# Side-chain substitutions in a minibinder against a bacterial glutaredoxin family protein

The target, a bacterial glutaredoxin family protein: MSNQNRLIVYYREGCHLCEQMVASLHQEQVKHQASVQFEIEIIDIDDDPELVQKYDVDVPVVMYQNEVIFYHFFDAEEFKNTLRYFQHKTPLKKMK

The starting binder, a 92-residue miniprotein: DSIIRRIIAILEFQIRIFSRLLRFIEGDEALEDIFAAIRRIVRLLRTIKRSLSEEDVDDKEYRRILVRLIQKLFEAIQELFEEIRRFFREDQ

Structure prediction before any mutation:
């Protein structure tokens, strides 16, 4: 359950870059829905003082499996790499 | 701005070098942590490049983002060196 294809977006109200990031991710979700499914969890950092302390100057932050994949800007080329991990956990040492 | 264009060209070159290294070591289970550390560096380099290419009229916010990203890049480089050190220490 906890290893689902899930992106966590740390976000803030009134943040233009945050709105652009969420829109880009939703567009990718629709674009790829026939080949891969993933969830987008949006967390408003202003609901938690610890999240504000951690991410205040960094939003939007997009995380996958506890790694940050985006700060501030959506990156289409980097997202292609993320999609690869969603669909295929390539067994790298098993080349047959 | 010709200085910014030169910096972007340097970043593109660094991104290409690290991306080739990532492809070379991809799949090596012993280098998995080093792979992840280099990937974090590549992501930061791409974000810094994007930040320098953005036509943003708020010069102060632009500088704050860039300074913060450079700080994160330095931390990621330190993490890479730590992972390399860990790799060469076989017994822990």
């Amino acid at each position: 359950m906890s290893n689902q294809n899930r992106l966590i977006v740390y976000y803030r109200e009134g943040c233009h870059l945050c709105e652009q990031m969420v829109a880009s991710l939703h567009q990718e979700q629709v674009k790829h829905q026939a080949s891969v499914q993933f969830e987008i969890e949006i967390i408003d950092i202003d609901d938690d003082p610890e999240l504000v302390q951690k991410y205040d100057v960094d939003v939007p932050v997009v995380m996958y499996q506890n790694e940050v994949i985006f700060y501030h800007f959506f990156d289409a080329e980097e997202f292609k790499n993320t999609l690869r991990y969603f669909q295929h956990k390539t067994p790298l040492k098993k080349m047959k | 701005d010709s200085i910014i264009r030169r910096i972007i060209a340097i970043l593109e070159f660094q991104i290409r070098i690290f991306s080739r290294l990532l492809r070379f070591i991809e799949g090596d289970e012993a280098l998995e942590d080093i792979f992840a550390a280099i990937r974090r560096i590549v992501r930061l380099l791409r974000t810094i490049k994007r930040s320098l290419s953005e036509e943003d009229v708020d010069d102060k916010e632009y500088r704050r983002i860039l300074v913060r990203l450079i700080q994160k890049l330095f931390e990621a480089i330190q993490e890479l060196f730590e992972e390399i050190r860990r790799f060469f220490r076989e017994d822990q």

All structures and binding effects described here were inferred by computation, and none was observed experimentally.

The site combined acidic and aromatic side chains. On the target, a strand carried E67, V68, I69 and Y71, a loop carried H72 through D75, and helices supplied V57, D58, E77, E78, R84 and Y85. The binder met this surface mainly with its second and third helices. Each step was compared with the current lead, at first the starting design.

## Step 1: E26F

E26F, when placed in the current lead, shifted predicted binding unfavorably. E26, in a binder loop, had formed a salt bridge with target R84, whereas the uncharged phenylalanine found no lasting partner. The binder also moved, rearranging the salt bridges of its second helix, so the cost may have extended beyond one ion pair.

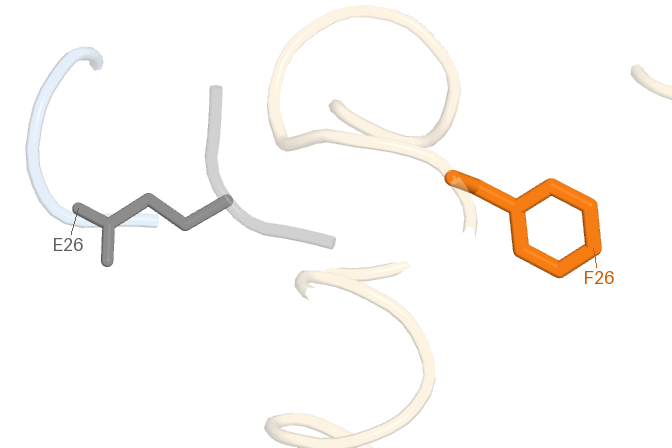
E26F with the old binder laid onto the new pose and no target residue near enough to draw; close-ups show old side chains in gray, new ones in orange and target residues in blue. Throughout, dashed lines are the polar contacts of just the one model drawn; only those that persist from model to model count as bonds in the text.

## Step 2: G27L

Predicted binding after G27L was worse than that of the current lead. This loop glycine had only grazed target K93, and leucine made no stable contact, although binder R46 gained a salt bridge with target E78. The contacts did not explain the decline; the loop may have needed glycine's conformational freedom.

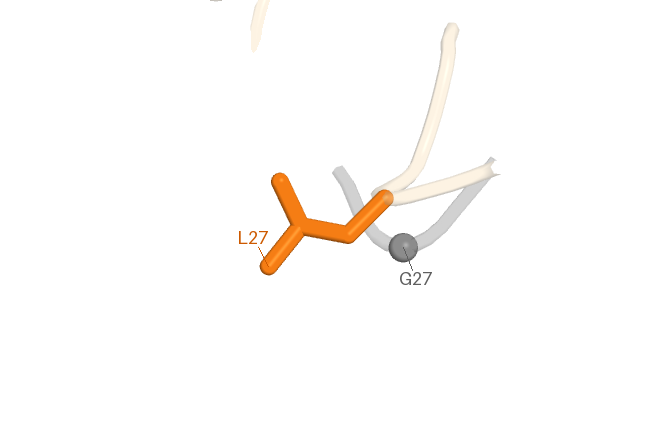
G27L with the old binder laid onto the new pose and no target residue near enough to draw.

## Step 3: R64M

Versus the current lead, R64M was predicted to bind about equally well. R64, on the third helix, had only brushed target V57, and methionine made no lasting contact. The arginine apparently contributed little, but the substitution offered no clear advantage and was not kept.

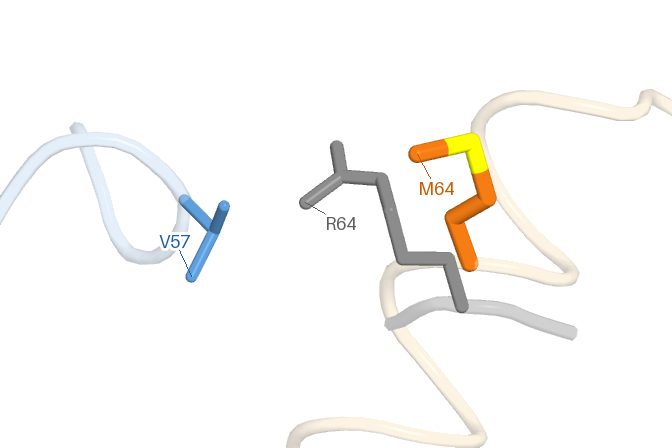
R64M beside target V57.

## Step 4: G27F/R39I/K72R

As a result of G27F/R39I/K72R, predicted affinity was lost. Phenylalanine found no partner in the loop, and isoleucine gave up the hydrogen bond from R39, on the second helix, to target Y85. On the third helix, arginine preserved K72's salt bridge with target D58 and its packing against D58 and Y71. The pose also shifted, and binder R46 lost its bridge to target D75 and its packing on E77. No single substitution could be held responsible.

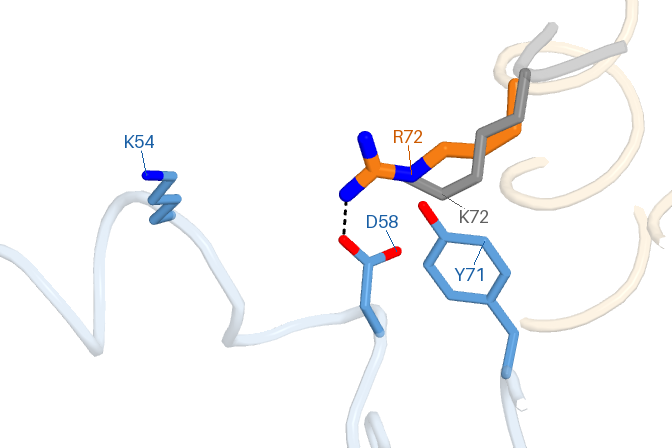
K72R with target K54, D58 and Y71.

## Step 5: T47K

Placing T47K in the current lead shifted predicted binding very unfavorably. T47, on the second helix, had packed against target Y71, and the variant could not be placed on the target with confidence. A long, charged lysine probably fitted poorly where a compact threonine had met the ring.

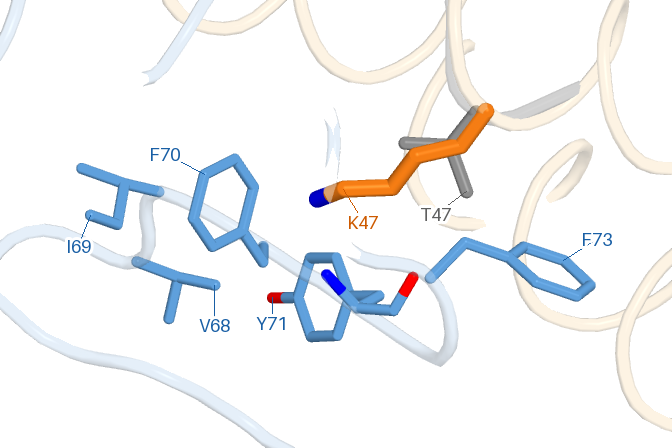
T47K, laid onto the earlier design's pose, with target V68, I69, F70, Y71 and F73.

## Step 6: F35M

Modelled binding after F35M was worse than that of the current lead. F35, on the second helix, had lain just within reach of target Y85. Methionine lost that marginal contact, while binder R46 gained a bridge to target E78. These small changes gave no clear explanation, though the ring may have helped support the binder's fold.

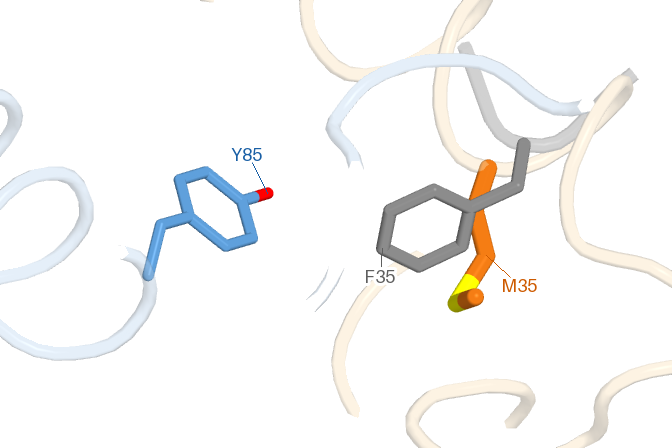
F35M near target Y85.

## Step 7: R46F

Versus the current lead, R46F was predicted to bind far worse. From the second helix, R46 had formed salt bridges with target D75 and E77 and packed against E77. The variant yielded no reliable pose, plausibly because a hydrophobic ring could not compensate the charges of these carboxylates.

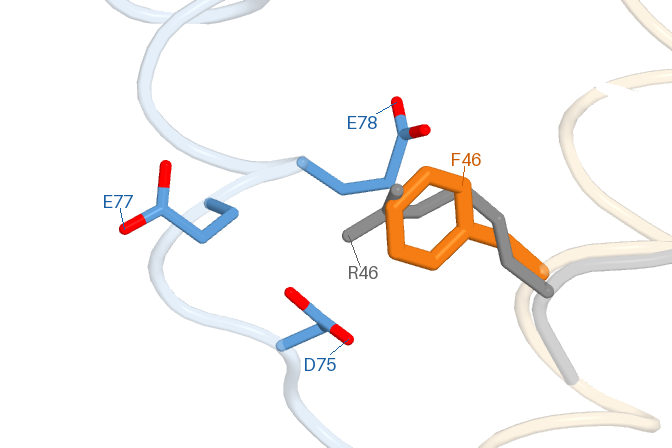
R46F with target D75, E77 and E78.

## Step 8: E26P/R40N/R43E

With E26P/R40N/R43E, much predicted affinity was lost. Besides the E26 bridge to target R84, two arginines of the second helix disappeared. R40 had paired with target E67, while R43 had bridged to E78, packed against I69 and E78, and hydrogen-bonded to the V68 backbone. No dependable complex emerged. Putting glutamate among acids was probably costly, but its effect was not isolated.

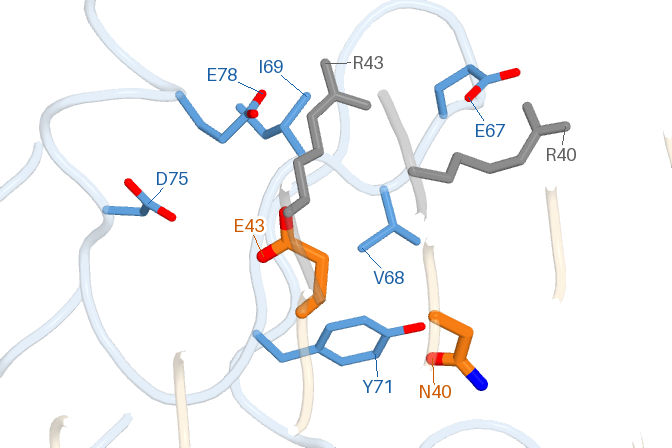
R43E and R40N with target E67, V68, I69, Y71, D75 and E78.

## Step 9: E26L/D28M/R50Q

E26L/D28M/R50Q, when introduced into the current lead, shifted predicted binding sharply for the worse. In the binder loop, E26 had paired with target R84, and D28 had lacked a regular partner. R50, on the second helix, had rested on target F73 and hydrogen-bonded to the F74 backbone, a double role that the shorter glutamine might not fill. The pose became uncertain, and the three effects could not be separated.

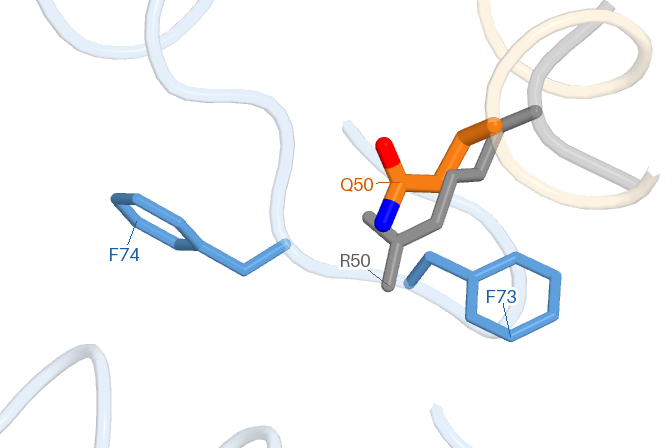
R50Q with target F73 and F74.

## Step 10: R46N

Computed binding after R46N was far worse than that of the current lead, and the variant had no trustworthy pose. Asparagine was polar, but short and neutral, and could not replace the salt bridges to target D75 and E77. Together with R46F, this suggested that the position needed positive charge, reach or both.

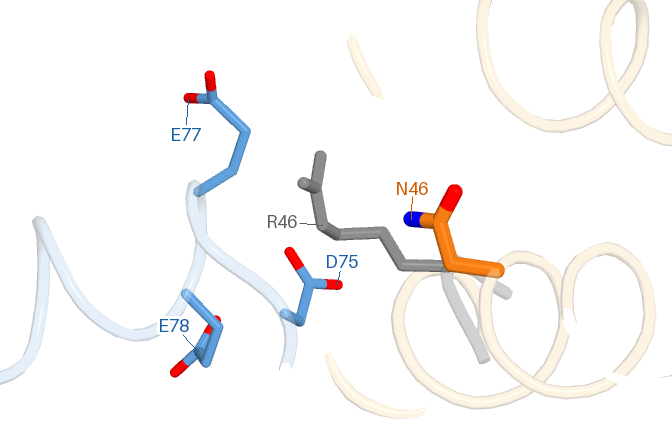
R46N with target D75, E77 and E78.

## Step 11: R43K

Versus the current lead, R43K was expected to bind far worse. Lysine preserved the charge, yet the binder no longer settled into a credible pose. Arginine's broad guanidinium group had probably allowed it to engage target E78 and the V68 backbone together while the side chain lay against I69. Charge alone appeared insufficient.

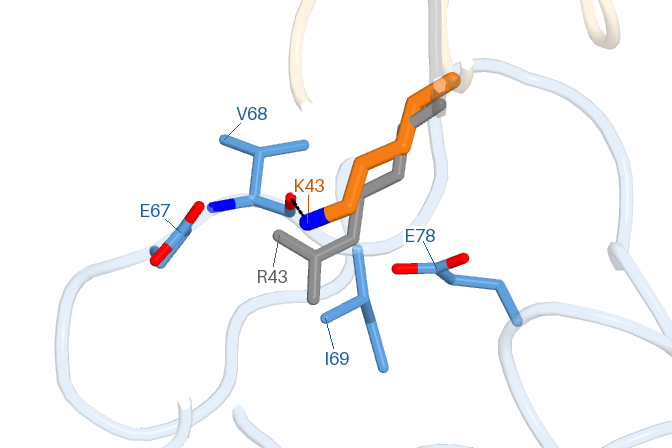
R43K with target E67, V68, I69 and E78.

## Step 12: R40K/R68T/L69E

As a result of R40K/R68T/L69E, predicted affinity fell steeply. R40 had paired with target E67. On the third helix, R68 had packed on target V57 and bridged to D58, and L69 had packed on H72. The variant's placement was unresolved. Losing a cation near D58 while introducing an acid was a plausible cause, though R40K may also have contributed.

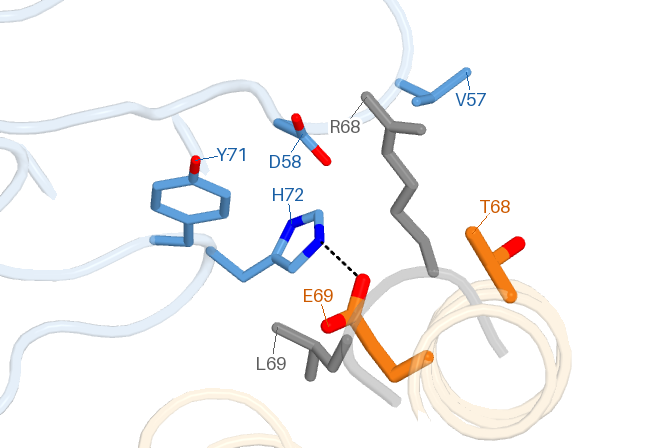
L69E and R68T with target V57, D58, Y71 and H72.

## Step 13: R40G/L44M/E54M

R40G/L44M/E54M, when placed in the current lead, shifted modelled binding very unfavorably. These second-helix residues had contacted target E67, Y71 and F73, respectively, and no convincing pose remained. Glycine removed a salt bridge and may have destabilized the helix, but either methionine could have added to the loss.

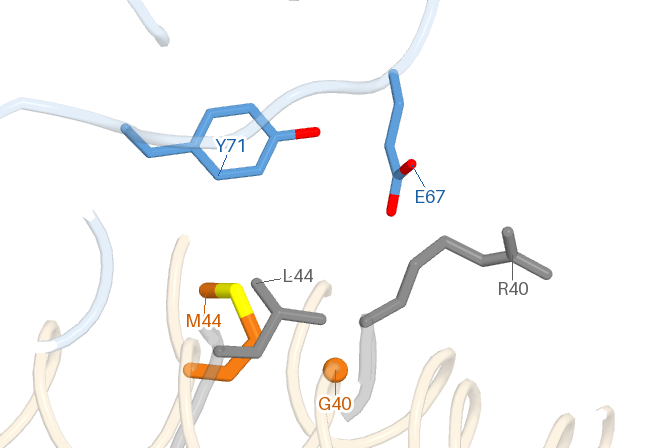
L44M and R40G with target E67 and Y71.

## Step 14: E26D

Predicted binding after E26D was far worse than that of the current lead, with no reliable pose. Aspartate kept the charge but, being one methylene shorter, may have fallen short of target R84. That could not be the whole explanation, since phenylalanine had also lost the bridge at a smaller cost.

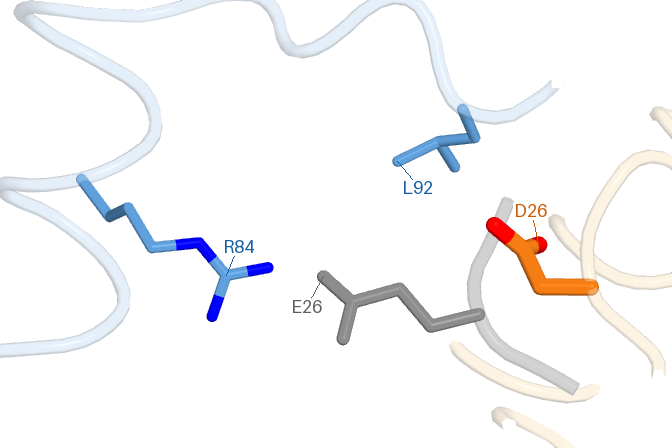
E26D, laid onto the earlier design's pose, with target R84 and L92.

## Step 15: E32D/F35Y/S51L

Versus the current lead, E32D/F35Y/S51L was predicted to bind better. All three substitutions lay on the second helix. D32 came just within reach of target K94, where E32 had lacked a partner, and Y35 made no persistent contact in place of F35's faint one with target Y85. L51 packed against target F73, which serine had only skimmed. Covering that ring with a hydrophobic side chain was a plausible source of the gain, but it was not tested alone. This variant became the current lead.

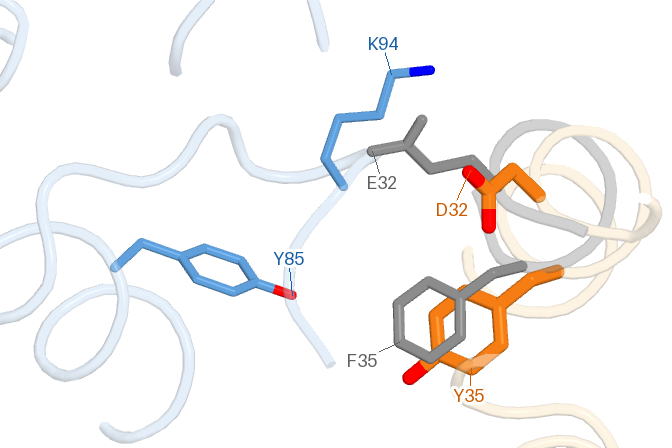
E32D and F35Y with target Y85 and K94.

## Step 16: R39K/R64V/I65V

As a result of R39K/R64V/I65V, much of the computed affinity was lost. In the current lead, R39 had bridged to target E78, R64 had grazed V57, and I65, on the third helix, had packed on H72. The variant could not be positioned reliably. Shortening the side chains at 39 and 65 may have loosened those contacts, and the two valines may have weakened the helix.

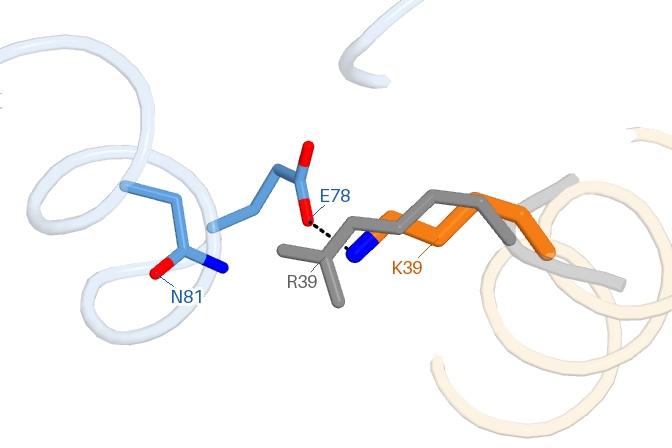
R39K with target E78 and N81.

## Step 17: R40A/L44I/R68K

Placing R40A/L44I/R68K in the current lead shifted predicted binding very unfavorably, leaving the pose in doubt. Alanine could not pair with target E67, isoleucine changed the shape presented to Y71, and lysine replaced the arginine that had engaged V57 and D58. Every variant lacking R40 had fared badly, but always alongside other substitutions.

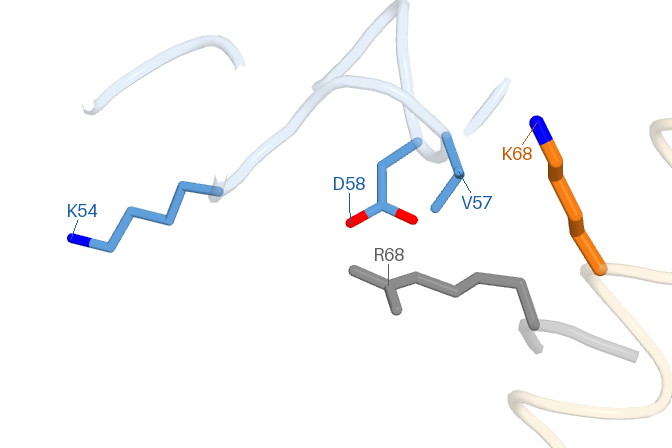
R68K with target K54, V57 and D58.

## Step 18: I65M

Predicted binding after I65M was better than that of the current lead. Methionine retained the packing against target H72 and also reached target L17. Its longer, unbranched side chain probably covered hydrophobic surface that isoleucine could not. The substitution was carried forward.

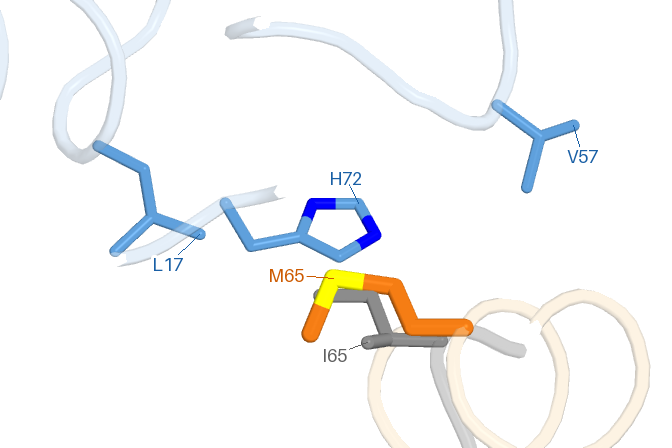
I65M with target L17, V57 and H72.

## Step 19: A36M

Versus the current lead, A36M was predicted to bind better. A36, on the second helix, had made no regular contact, whereas methionine packed against target E67 and Y85. Binder D32 also gained packing and a hydrogen bond with Y85 and a salt bridge with target K89, while T47 lost its packing on Y71. Filling a gap apparently brought this end of the helix into closer engagement. The substitution was kept.

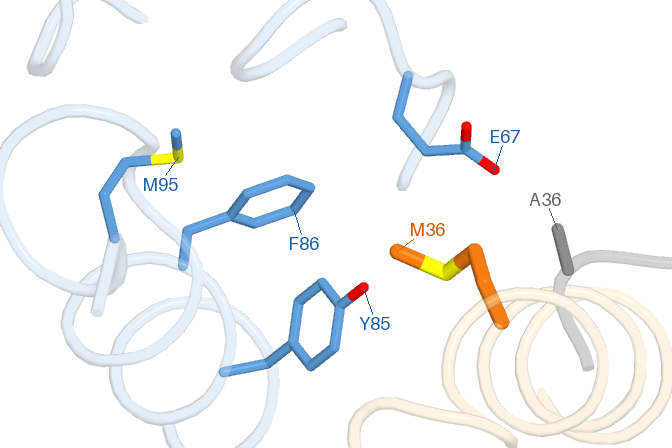
A36M with target E67, Y85, F86 and M95.

## The resulting design

The best design overall carried E32D/F35Y/A36M/S51L/I65M. It was predicted to bind far better than the starting design, and its interface was modelled with confidence.

Its sequence: DSIIRRIIAILEFQIRIFSRLLRFIEGDEALDDIYMAIRRIVRLLRTIKRLLSEEDVDDKEYRRMLVRLIQKLFEAIQELFEEIRRFFREDQ

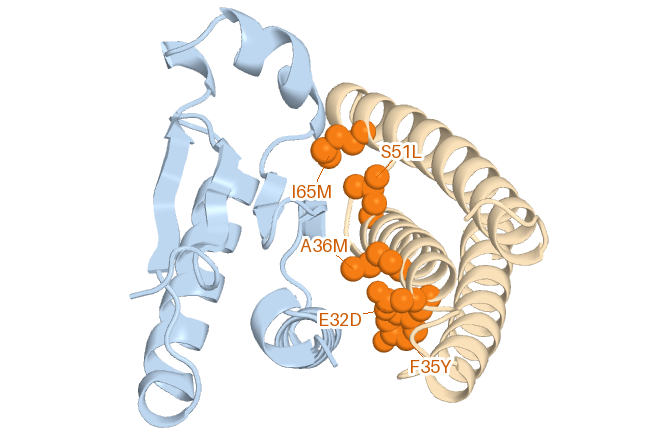
The whole final complex, with the target in pale blue, the binder in pale orange and side chains differing from the start as orange spheres.

## What the target wanted from a binder

The predictions favored long, positively charged side chains facing the target's acids. The clearest cases were binder R43, which finally engaged target E67, E78, I69 and the V68 backbone, and R46, which bridged to D75 and E77. Binder R39 paired with target E78, R40 with E67, and R68 and K72 with D58, while R50 engaged F73 and the F74 backbone. These positions were changed only in combinations, so their individual importance was less certain. Opposite the target's basic residues, binder E26 paired with R84 and D32 with K89.

Around these charges, the predictions favored hydrophobic packing. Methionine helped at binder position 36, against target E67 and Y85, and at 65, against L17 and H72. In the final model, binder Y35 also lay against target Y85, L44 against Y71, L51 against F73, and L69 against Y71 and H72.

The predictions disfavored neutral residues at binder position 46, lysine at 47, bulky residues in place of G27 and methionine at 35. Even the charge-preserving substitutions R43K and E26D carried large predicted costs, suggesting that length and shape mattered here as well as charge.